# Reading a nanobody interface, edit by edit

The target was a thioredoxin-like fold domain-containing protein from Tenacibaculum, possibly just one domain of it.

Target sequence: MKRLLFLFLLLTSCGVFHPTKFNDLSLNEKLLNEKRESIKFSEALKEDKNQKKTLIHLYASYCPFSQKSIKDVAKLQSESDNFNYVSLSVDHSYHDWKRELKNIPIKGKHFYLSSKGKGAIGSFLNLKKVPRFLILDEEDEI

Starting nanobody sequence: QVQLVETGGGLVQPGGSLRLSCTASGFTGNPFFMTWYRQAPGKQRELVAVIFSFDGSTNYTDSVRGRFTISRDNTKNMVYLQMNSLKPEDTAVYYCNVSGTDSWGQGTQVTVSS

The predicted pose of the binder on its target:
């Protein structure tokens, strides 16, 4: 009788070193904007001069938890003017993202990650799942 | 069923302090953020403060920045609002909320008057 061997991933939950800023590899990762133009992540983070923190929101438009986070963030945004918003998609393709973007009520900057979170940004964040939030201070530091 | 219970309101003189507490129960899952709102008579509900669950980051509406502090218990389902340097315009019913629920508690009345 053939037995299936289940390999359980050992989750190591040690005290995580929390970085205070993005590394150069992450800042140089290229993203696609709504016109399919290549923009560096460092340039995507630049805001008009203001005194606001930045909410970074990583999502996939097909993911039910991401869909819930989109509604929750849009509601928060409608009730205050306290963040700059940068939304990063890990959808399956640029075209899937572009098609779904019209249904995303969050205002602000929207970009597509061609790496789908498997590139430098995802590695820096240790990205396991979406949605993922990150707050940057007024100097774009974590 | 989600239940939100606000406490700690009261009557205080201008310049005084109050600490509001919110106990949240009946959740399934972990909300992305928790909030305090307030509503004065005849006015629309106003967001006061937000705290994000994943890292404890906070933000505030401009009228309370530097005077109010939102915080949470390590148990993620309890949130506080420390209110210092209170002004008459802070008079309102204060409500907590968690992201993803349409439920509201009864709120707690804060009255700032001499």
């Amino acid at each position: 009788m053939k037995r299936l061997l289940f390999l359980f991933l050992l989750l190591t939950s040690c005290g995580v070193f929390h970085p205070t800023k993005f590394n150069d590899l992450s800042l140089n990762e290229k993203l696609l904007n709504e016109k399919r133009e290549s923009i560096k992540f460092s340039e995507a983070l630049k805001e008009d001069k203001n005194q606001k923190k930045t909410l970074i929101h990583l999502y996939a438009s097909y993911c039910p938890f991401s869909q819930k986070s989109i509604k929750d963030v849009a509601k928060l945004q409608s009730e205050s003017d306290n963040f700059n918003y940068v939304s990063l998609s890990v959808d399956h393709s640029y075209h899937d993202w572009k098609r779904e973007l019209k249904n995303i009520p969050i205002k602000g900057k929207h970009f597509y990650l061609s790496s789908k979170g498997k590139g430098a940004i995802g590695s820096f964040l240790n990205l396991k799942k979406v949605p993922r939030f990150l707050i940057l201070d007024e100097e774009d530091e974590i | 069923q989600v239940q939100l219970v606000e406490t700690g309101g009261g009557l205080v003189q201008p310049g005084g302090s109050l600490r509001l507490s919110c106990t949240a129960s009946g959740f399934t899952g972990n909300p992305f953020f928790m909030t305090w709102y307030r509503q004065a008579p005849g006015k629309q509900r106003e967001l006061v403060a937000v705290i994000f669950s994943f890292d404890g980051s906070t933000n505030y509406t401009d009228s309370v920045r530097g005077r109010f502090t939102i915080s949470r218990d390590n148990t993620k389902n309890m949130v506080y609002l420390q209110m210092n340097s209170l002004k008459p315009e802070d008079t309102a019913v204060y409500y907590c909320n968690v992201s993803g629920t349409d439920s509201w508690g009864q709120g707690t009345q804060v009255t700032v008057s001499s």

The site combined a helical surface, including target Asp72, Lys75, Leu76 and Glu79, with strand residues Leu55 and Phe133 to Ile135, and loop residues such as Lys53 and Phe83. Numbering runs sequentially along each chain, not by an antibody scheme.

All structures and binding changes were computed by a model, not measured. Each step edited the working design, the best nanobody up to that point.

## Step 1

In the binder's CDR2 loop, serine 53 went to asparagine and aspartate 55 to glycine. Ser53 had no steady contact, and Asp55 only grazed target Ile135.

The pair was predicted to be beneficial and entered the working design. Neither new residue held a contact, but binder Asn59 now packed on target Lys53, and binder Arg65 came near that lysine's like charge. The contacts did not clearly explain the gain.

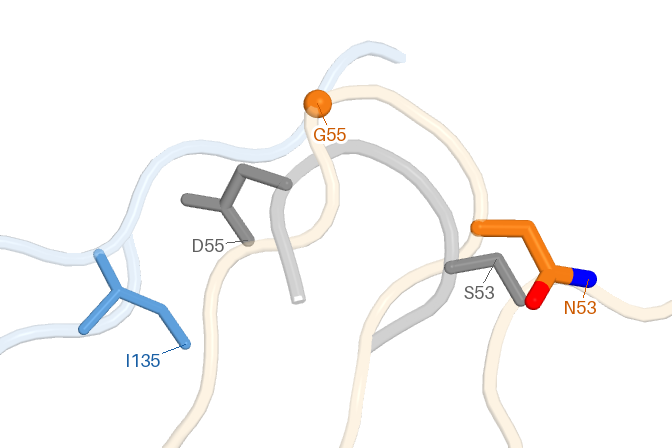
Aspartate 55 to glycine and serine 53 to asparagine near target Ile135, with old side chains gray, new ones orange and target residues blue. Here and below, any dashes link polar atoms that lie close in one sampled model; a bond that most other predictions lack is treated as absent in the text.

## Step 2

The edits were asparagine 59 to glycine in CDR2, with serine 99 to threonine and aspartate 102 to asparagine in CDR3. Asn59 had packed on target Lys53 and Phe83 and hydrogen-bonded to the Asn82 backbone. Ser99 lay against target Asp72, and Asp102 formed a salt bridge with target Lys75.

A large predicted loss followed, and the edits were dropped. Gly59 merely brushed Phe83, while Thr99 still packed on Asp72. The salt bridge disappeared, as did binder Thr101's backbone hydrogen bond to Lys75. Weakening two separate polar attachments probably contributed.

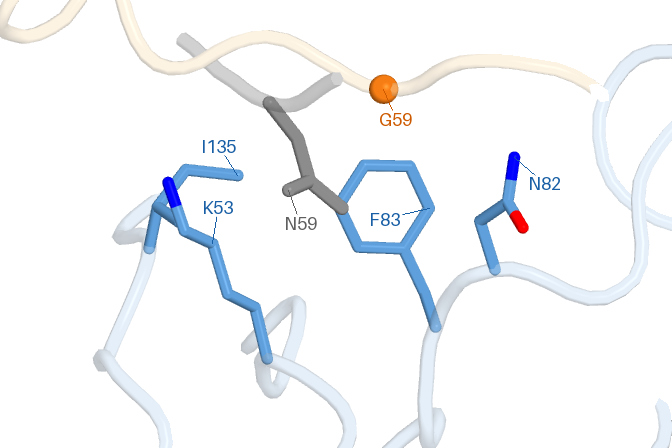
Asparagine 59 to glycine, with target Lys53, Asn82, Phe83 and Ile135.

## Step 3

Phenylalanine 52 to tryptophan in CDR2 accompanied serine 99 to tyrosine and glycine 100 to asparagine in CDR3. Phe52 had sat among target Leu55, Phe83, Phe133 and Ile135. Ser99 packed on target Asp72, while Gly100 skimmed target Lys68 and Asp72.

The variant was predicted to bind far worse and was discarded. The model could not place it reliably. Every edit added bulk, so crowding was a plausible cause.

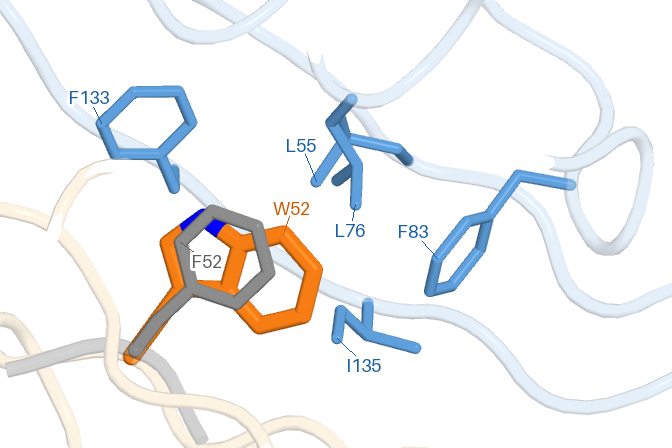
Phenylalanine 52 to tryptophan, with target Leu55, Leu76, Phe83, Phe133 and Ile135.

## Step 4

Threonine 58 to isoleucine in CDR2 was paired with aspartate 102 to serine. Thr58 had lightly touched target Lys53 and Ile135, and Asp102 held the salt bridge to target Lys75.

The result was predicted to be neutral, so the working design stood. The salt bridge went, along with hydrogen bonds from binder Asn59 and Thr101. New packing of binder Phe32 on target Phe65, and binder Leu47 on target Asn82, may have compensated. The salt bridge itself appeared dispensable.

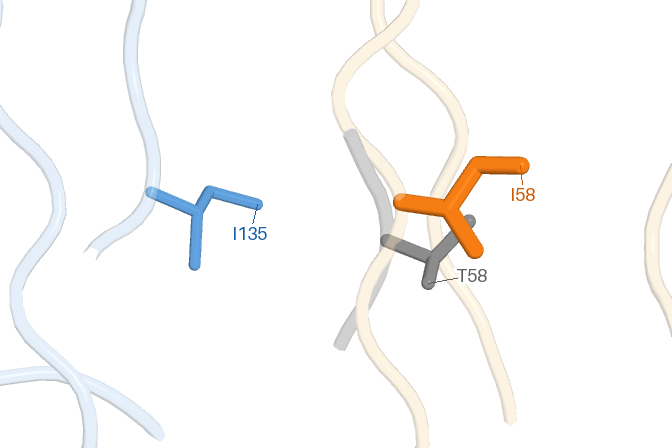
Threonine 58 to isoleucine beside target Ile135.

## Step 5

This step changed phenylalanine 33 to lysine in CDR1, and phenylalanine 52 to isoleucine and serine 57 to tyrosine in CDR2. Phe33 had covered target Asp72, Val73 and Leu76. Phe52 occupied the hydrophobic patch around target Phe83, and Ser57 rested on target Ile135.

The combination was computed to be strongly unfavorable and was not kept. No trustworthy pose emerged. Although lysine could in principle pair with Asp72, removing both rings likely sacrificed too much nonpolar packing.

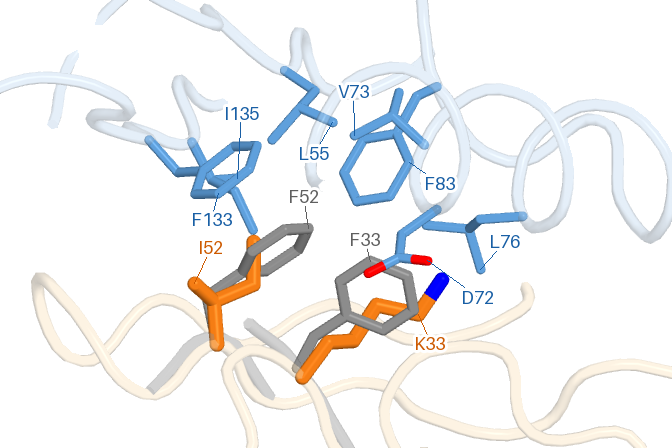
Phenylalanine 52 to isoleucine and phenylalanine 33 to lysine, overlaid on the earlier pose, with target Leu55, Asp72, Val73, Leu76, Phe83, Phe133 and Ile135.

## Step 6

Three positions became tyrosine: phenylalanine 32 in CDR1, threonine 58 and aspartate 102. Phe32 had packed on target Lys68, Ser69, Asp72, Pro131 and Phe133. Thr58 made only glancing contacts, and Asp102 paired with target Lys75.

Binding was predicted to be much worse, and all three were rejected. Tyr32 kept most of the packing and hydrogen-bonded to the target's Phe65 backbone, while Tyr102 lay against Lys75. However, the salt bridge, binder Ser57's packing and binder Asn59's hydrogen bond were lost. The new rings may have shifted the fit in CDR2.

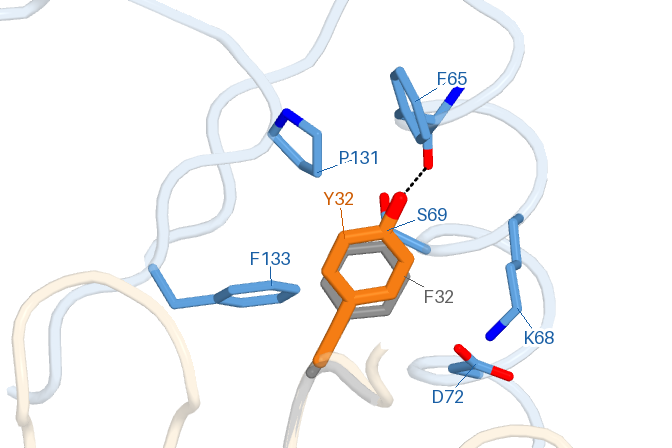
Phenylalanine 32 to tyrosine, with target Phe65, Lys68, Ser69, Asp72, Pro131 and Phe133.

## Step 7

Next came phenylalanine 33 to tyrosine, phenylalanine 52 to proline and serine 57 to threonine. Phe33 had contacted the target helix at Asp72, Val73 and Leu76, while Phe52 and Ser57 both met target Ile135.

These edits were predicted to be strongly deleterious and were set aside. The model found no dependable arrangement. Proline lacks a phenyl ring's reach and constrains the backbone, making it a likely suspect, though it was not tested alone.

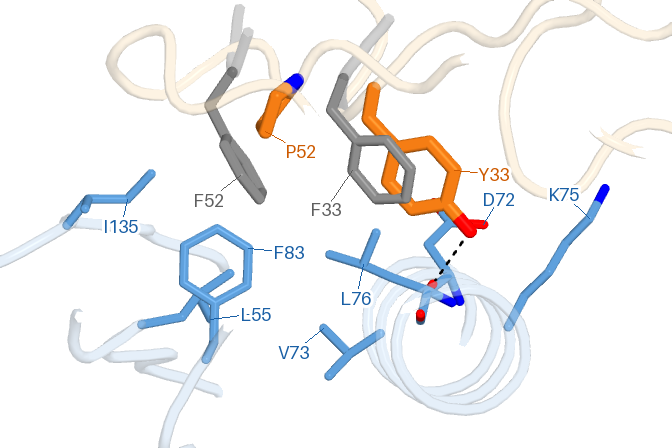
Phenylalanine 33 to tyrosine and phenylalanine 52 to proline, with target Leu55, Asp72, Val73, Leu76, Phe83 and Ile135.

## Step 8

Phenylalanine 33 went to glutamine, serine 99 to asparagine and glycine 100 to serine. All three original residues had approached target Asp72, with Phe33 also covering target Val73 and Leu76.

The model predicted a large loss, leaving the working design unchanged. The pose was uncertain. Polar groups might suit an aspartate, but glutamine would cover valine and leucine poorly, and the larger CDR3 residues may have lacked room.

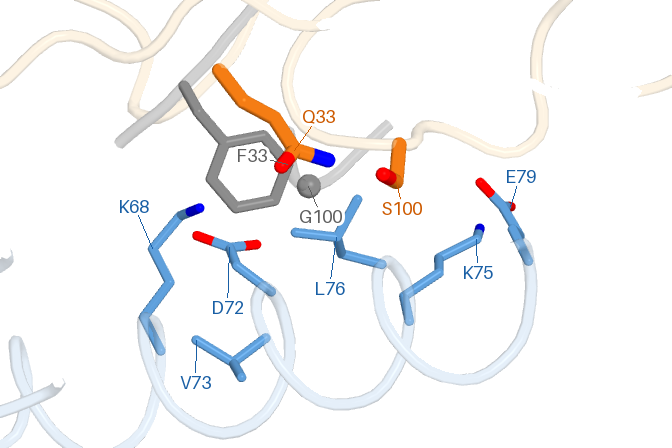
Phenylalanine 33 to glutamine and glycine 100 to serine, with target Lys68, Asp72, Val73, Lys75, Leu76 and Glu79.

## Step 9

Phenylalanine 52 to tyrosine came with serine 57 to alanine. Phe52 had nestled against target Leu55, Phe83, Phe133 and Ile135, and Ser57 against Ile135.

The pair was computed to be highly unfavorable and was abandoned. No reliable complex was obtained. Tyrosine's hydroxyl may have been buried without a hydrogen-bond partner, although the alanine could not be excluded as a cause.

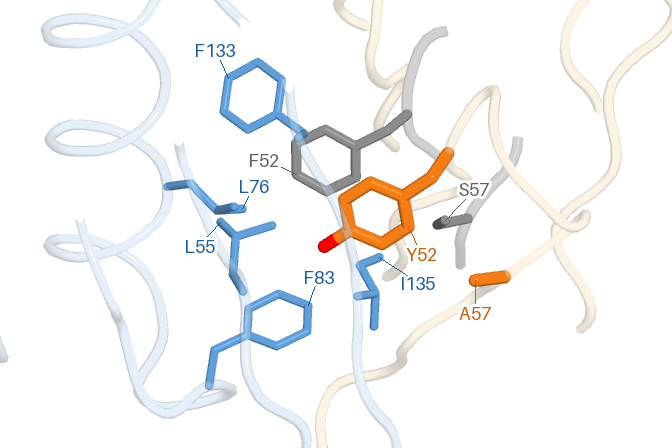
Phenylalanine 52 to tyrosine and serine 57 to alanine, with target Leu55, Leu76, Phe83, Phe133 and Ile135.

## Step 10

The edits were phenylalanine 32 to leucine, serine 57 to glycine and, in CDR3, threonine 101 to leucine. Phe32 had spanned target Lys68, Ser69, Asp72, Pro131 and Phe133. Ser57 packed on target Ile135, and Thr101's backbone hydrogen-bonded to target Lys75.

This variant was predicted to bind better and became the working design. Leu32 packed only on Ser69 and Phe133, and Gly57 and Leu101 made faint contacts. However, binder Gly56 gained a backbone-to-backbone hydrogen bond with Ile135. A more flexible CDR2 may have settled closer to the target strand.

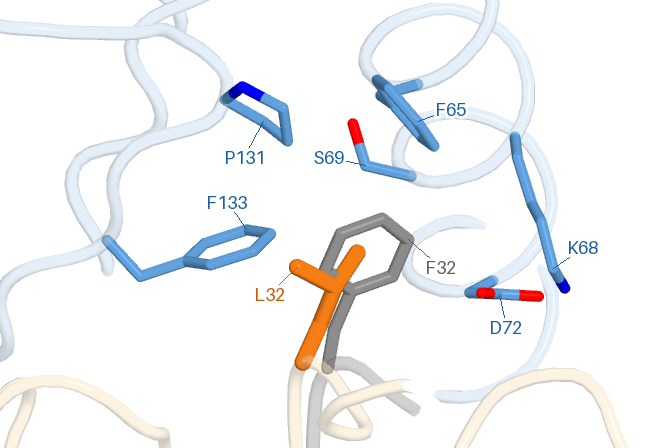
Phenylalanine 32 to leucine, with target Phe65, Lys68, Ser69, Asp72, Pro131 and Phe133.

## Step 11

Glycine 56 to glutamine in CDR2 was combined with serine 99 to leucine. Gly56 had made the backbone bond to target Ile135, and Ser99 packed on target Asp72.

A large loss was predicted, and neither edit was retained. The model could not settle on a pose. Leucine may have crowded the charged Asp72, or glutamine may have been too long beside the strand.

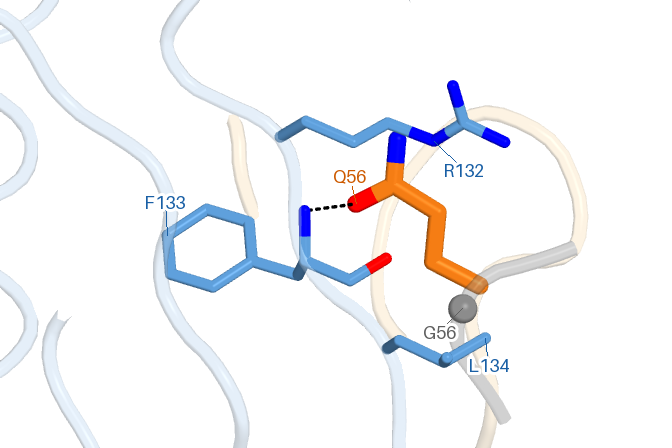
Glycine 56 to glutamine, with target Arg132, Phe133 and Leu134.

## Step 12

Within CDR2, phenylalanine 54 went to leucine and glycine 56 to threonine. Phe54 had only grazed target Arg132, while Gly56 bonded to the backbone of target Ile135.

The predicted effect was neutral, and the edits were not adopted. Leu54 had no steady contact. Thr56 lost the backbone bond but packed on target Phe133, Leu134 and Ile135, and binder Val50 reached target Leu76. Packing apparently made up for the bond.

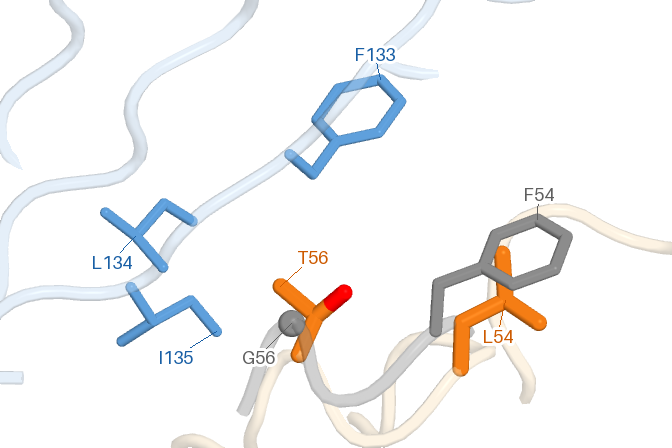
Glycine 56 to threonine and phenylalanine 54 to leucine, with target Phe133, Leu134 and Ile135.

## Step 13

Threonine 35 to glycine in CDR1 joined phenylalanine 52 to isoleucine and glycine 55 to serine. Thr35 had brushed target Leu76, and Gly55 had no steady partner. Phe52 packed on target Leu55, Leu76, Phe83, Phe133 and Ile135.

The variant was predicted to bind much worse and was discarded. Ile52 reached only Ile135, and binder Gly56 lost its backbone bond. Gly35 held no contact, and Ser55 skimmed Phe133. Hydrophobicity alone seemed insufficient at position 52, where the ring's shape probably mattered too.

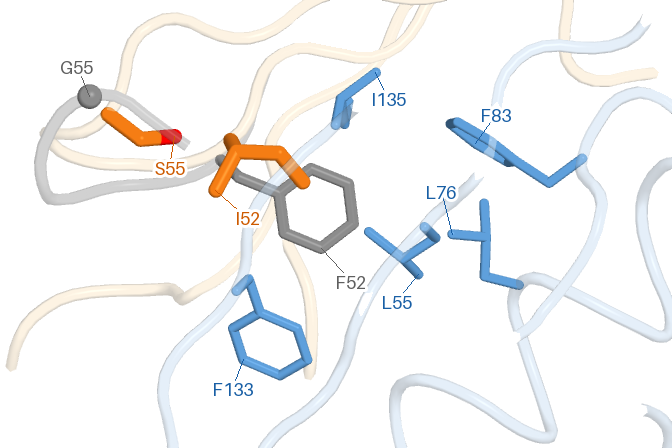
Phenylalanine 52 to isoleucine and glycine 55 to serine, with target Leu55, Leu76, Phe83, Phe133 and Ile135.

## Step 14

This step made phenylalanine 54 to lysine, serine 99 to aspartate and aspartate 102 to asparagine. Phe54 had lain near target Arg132, Ser99 against target Asp72, and Asp102 in a salt bridge with target Lys75.

The set was predicted to be strongly deleterious and was dropped. Its placement was unreliable. Charge repulsion was a reasonable explanation, since the edits would put lysine near arginine and aspartate beside aspartate.

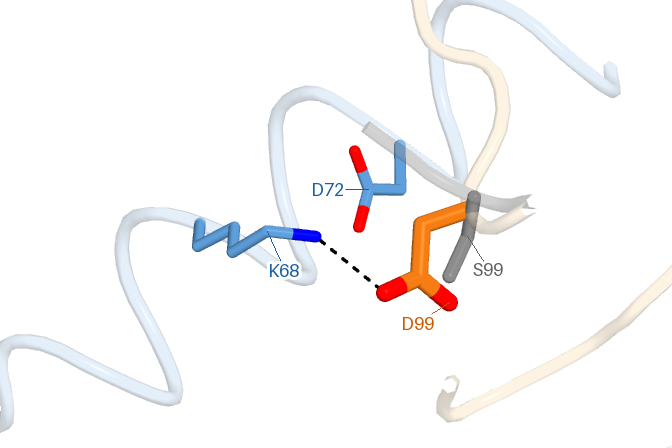
Serine 99 to aspartate, with target Lys68 and Asp72.

## Step 15

Glycine 57 went back to serine, and leucine 101 went to serine. The old residues had lightly touched target Ile135 and Lys75, respectively.

Predicted binding was about the same, so the working design remained. Ser57 packed on Ile135, Ser101's backbone bonded to Lys75, and binder Val50 and Phe54 gained packing. Binder Gly56 lost its backbone bond, while binder Leu32 and Phe52 lost some contact. These changes seemed to cancel.

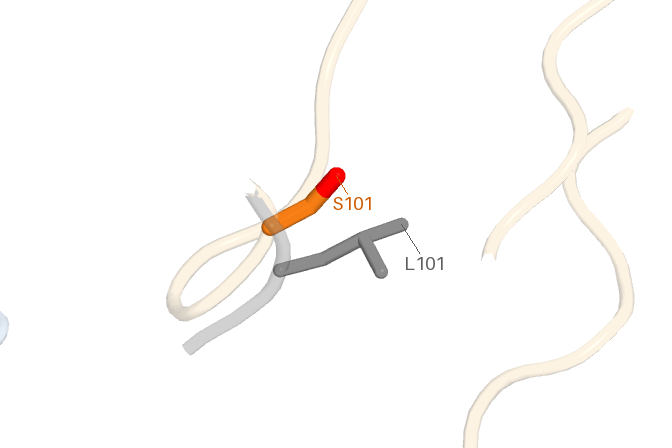
Leucine 101 to serine, with no target residue close enough to be drawn.

## Step 16

Leucine 32 returned to phenylalanine, alongside serine 99 to glycine and aspartate 102 to glutamate. Leu32 had packed on target Ser69 and Phe133, Ser99 on target Asp72, and Asp102 had paired with target Lys75.

The edits were computed to be favorable and were carried forward. Phe32 added target Phe65, Lys68 and Pro131 to its contacts, and binder Phe33 gained target Val73. Gly99 just touched Asp72, while Glu102 packed on Lys75 without a salt bridge. Broader aromatic packing and less crowding at Asp72 may both have helped.

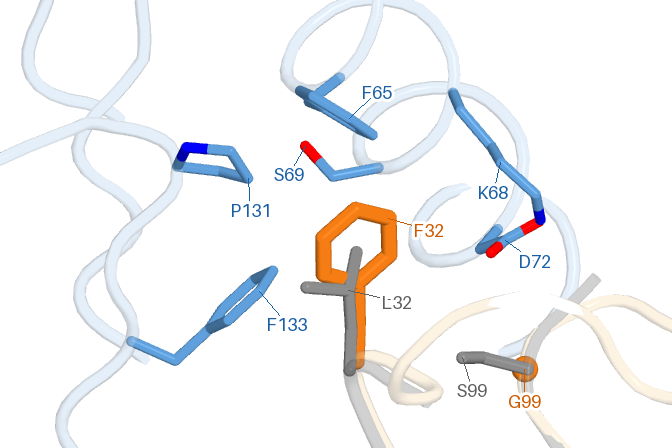
Leucine 32 to phenylalanine and serine 99 to glycine, with target Phe65, Lys68, Ser69, Asp72, Pro131 and Phe133.

## Step 17

Phenylalanine 33 to tryptophan was paired with glycine 56 to serine. Phe33 had packed on target Asp72, Val73 and Leu76, and Gly56 bonded to the backbone of target Ile135.

The pair gave a predicted loss and was not kept. Both new residues reached target Phe133, and Ser56 hydrogen-bonded to its backbone while keeping the Ile135 bond. Yet binder Phe32 lost target Phe65, and binder Leu47 and Phe52 lost Leu76. The added bulk may have displaced these neighbors.

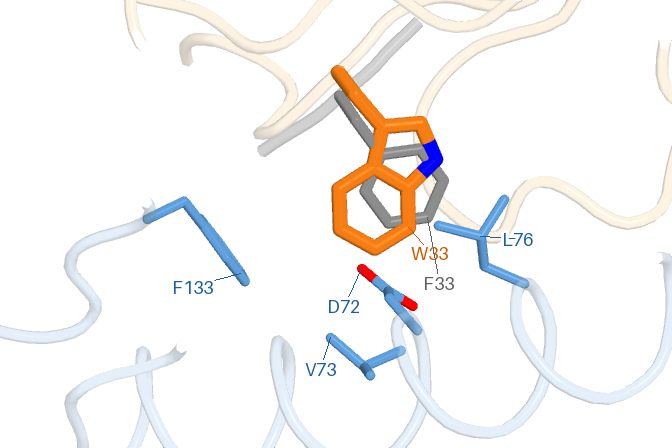
Phenylalanine 33 to tryptophan, with target Asp72, Val73, Leu76 and Phe133.

## What the target wanted

The best design came from step 16 and was predicted to bind far better than the start, with a confidently modelled interface. It carried forward Asn53, Gly55, Gly57, Gly99, Leu101 and Glu102.

Final nanobody sequence: QVQLVETGGGLVQPGGSLRLSCTASGFTGNPFFMTWYRQAPGKQRELVAVIFNFGGGTNYTDSVRGRFTISRDNTKNMVYLQMNSLKPEDTAVYYCNVGGLESWGQGTQVTVSS

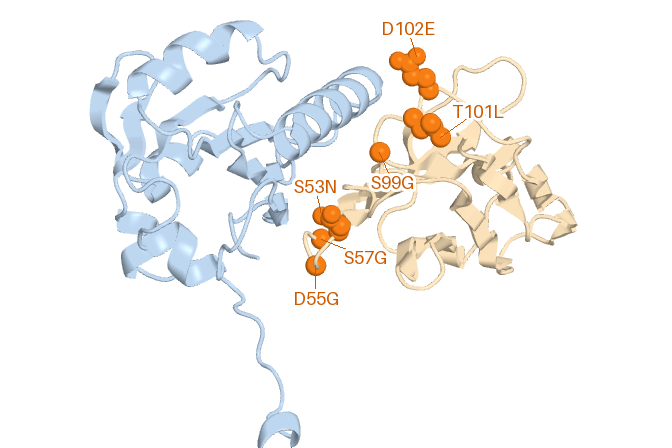
The final complex, with the target pale blue, the binder pale orange and side chains that differ from the start as orange spheres.

Because edits came in groups, preferences at single positions remained inferences. The predictions favored phenylalanine at binder position 52, against target Leu55, Leu76, Phe83, Phe133 and Ile135, and at position 33, against Asp72, Val73 and Leu76. Every variant replacing either was predicted to bind worse. At position 32, phenylalanine packed broadly around target Ser69 and Phe133, though leucine was tolerated.

Around this core, binder Tyr37 hydrogen-bonded to target Glu79, and Asn59 to the target's Asn82 backbone, while framework Leu47 added nonpolar packing. The backbones of binder Gly56, Thr58 and Gly100 bonded to target Ile135, Lys53 and Asp72, respectively.

The predictions also favored glycine or serine at binder positions 57 and 99, and accommodated an acidic residue at 102 without requiring a salt bridge to target Lys75. They argued against anything larger than serine at 99, like charges facing each other, and polar or oversized replacements for the phenylalanines that carried the interface.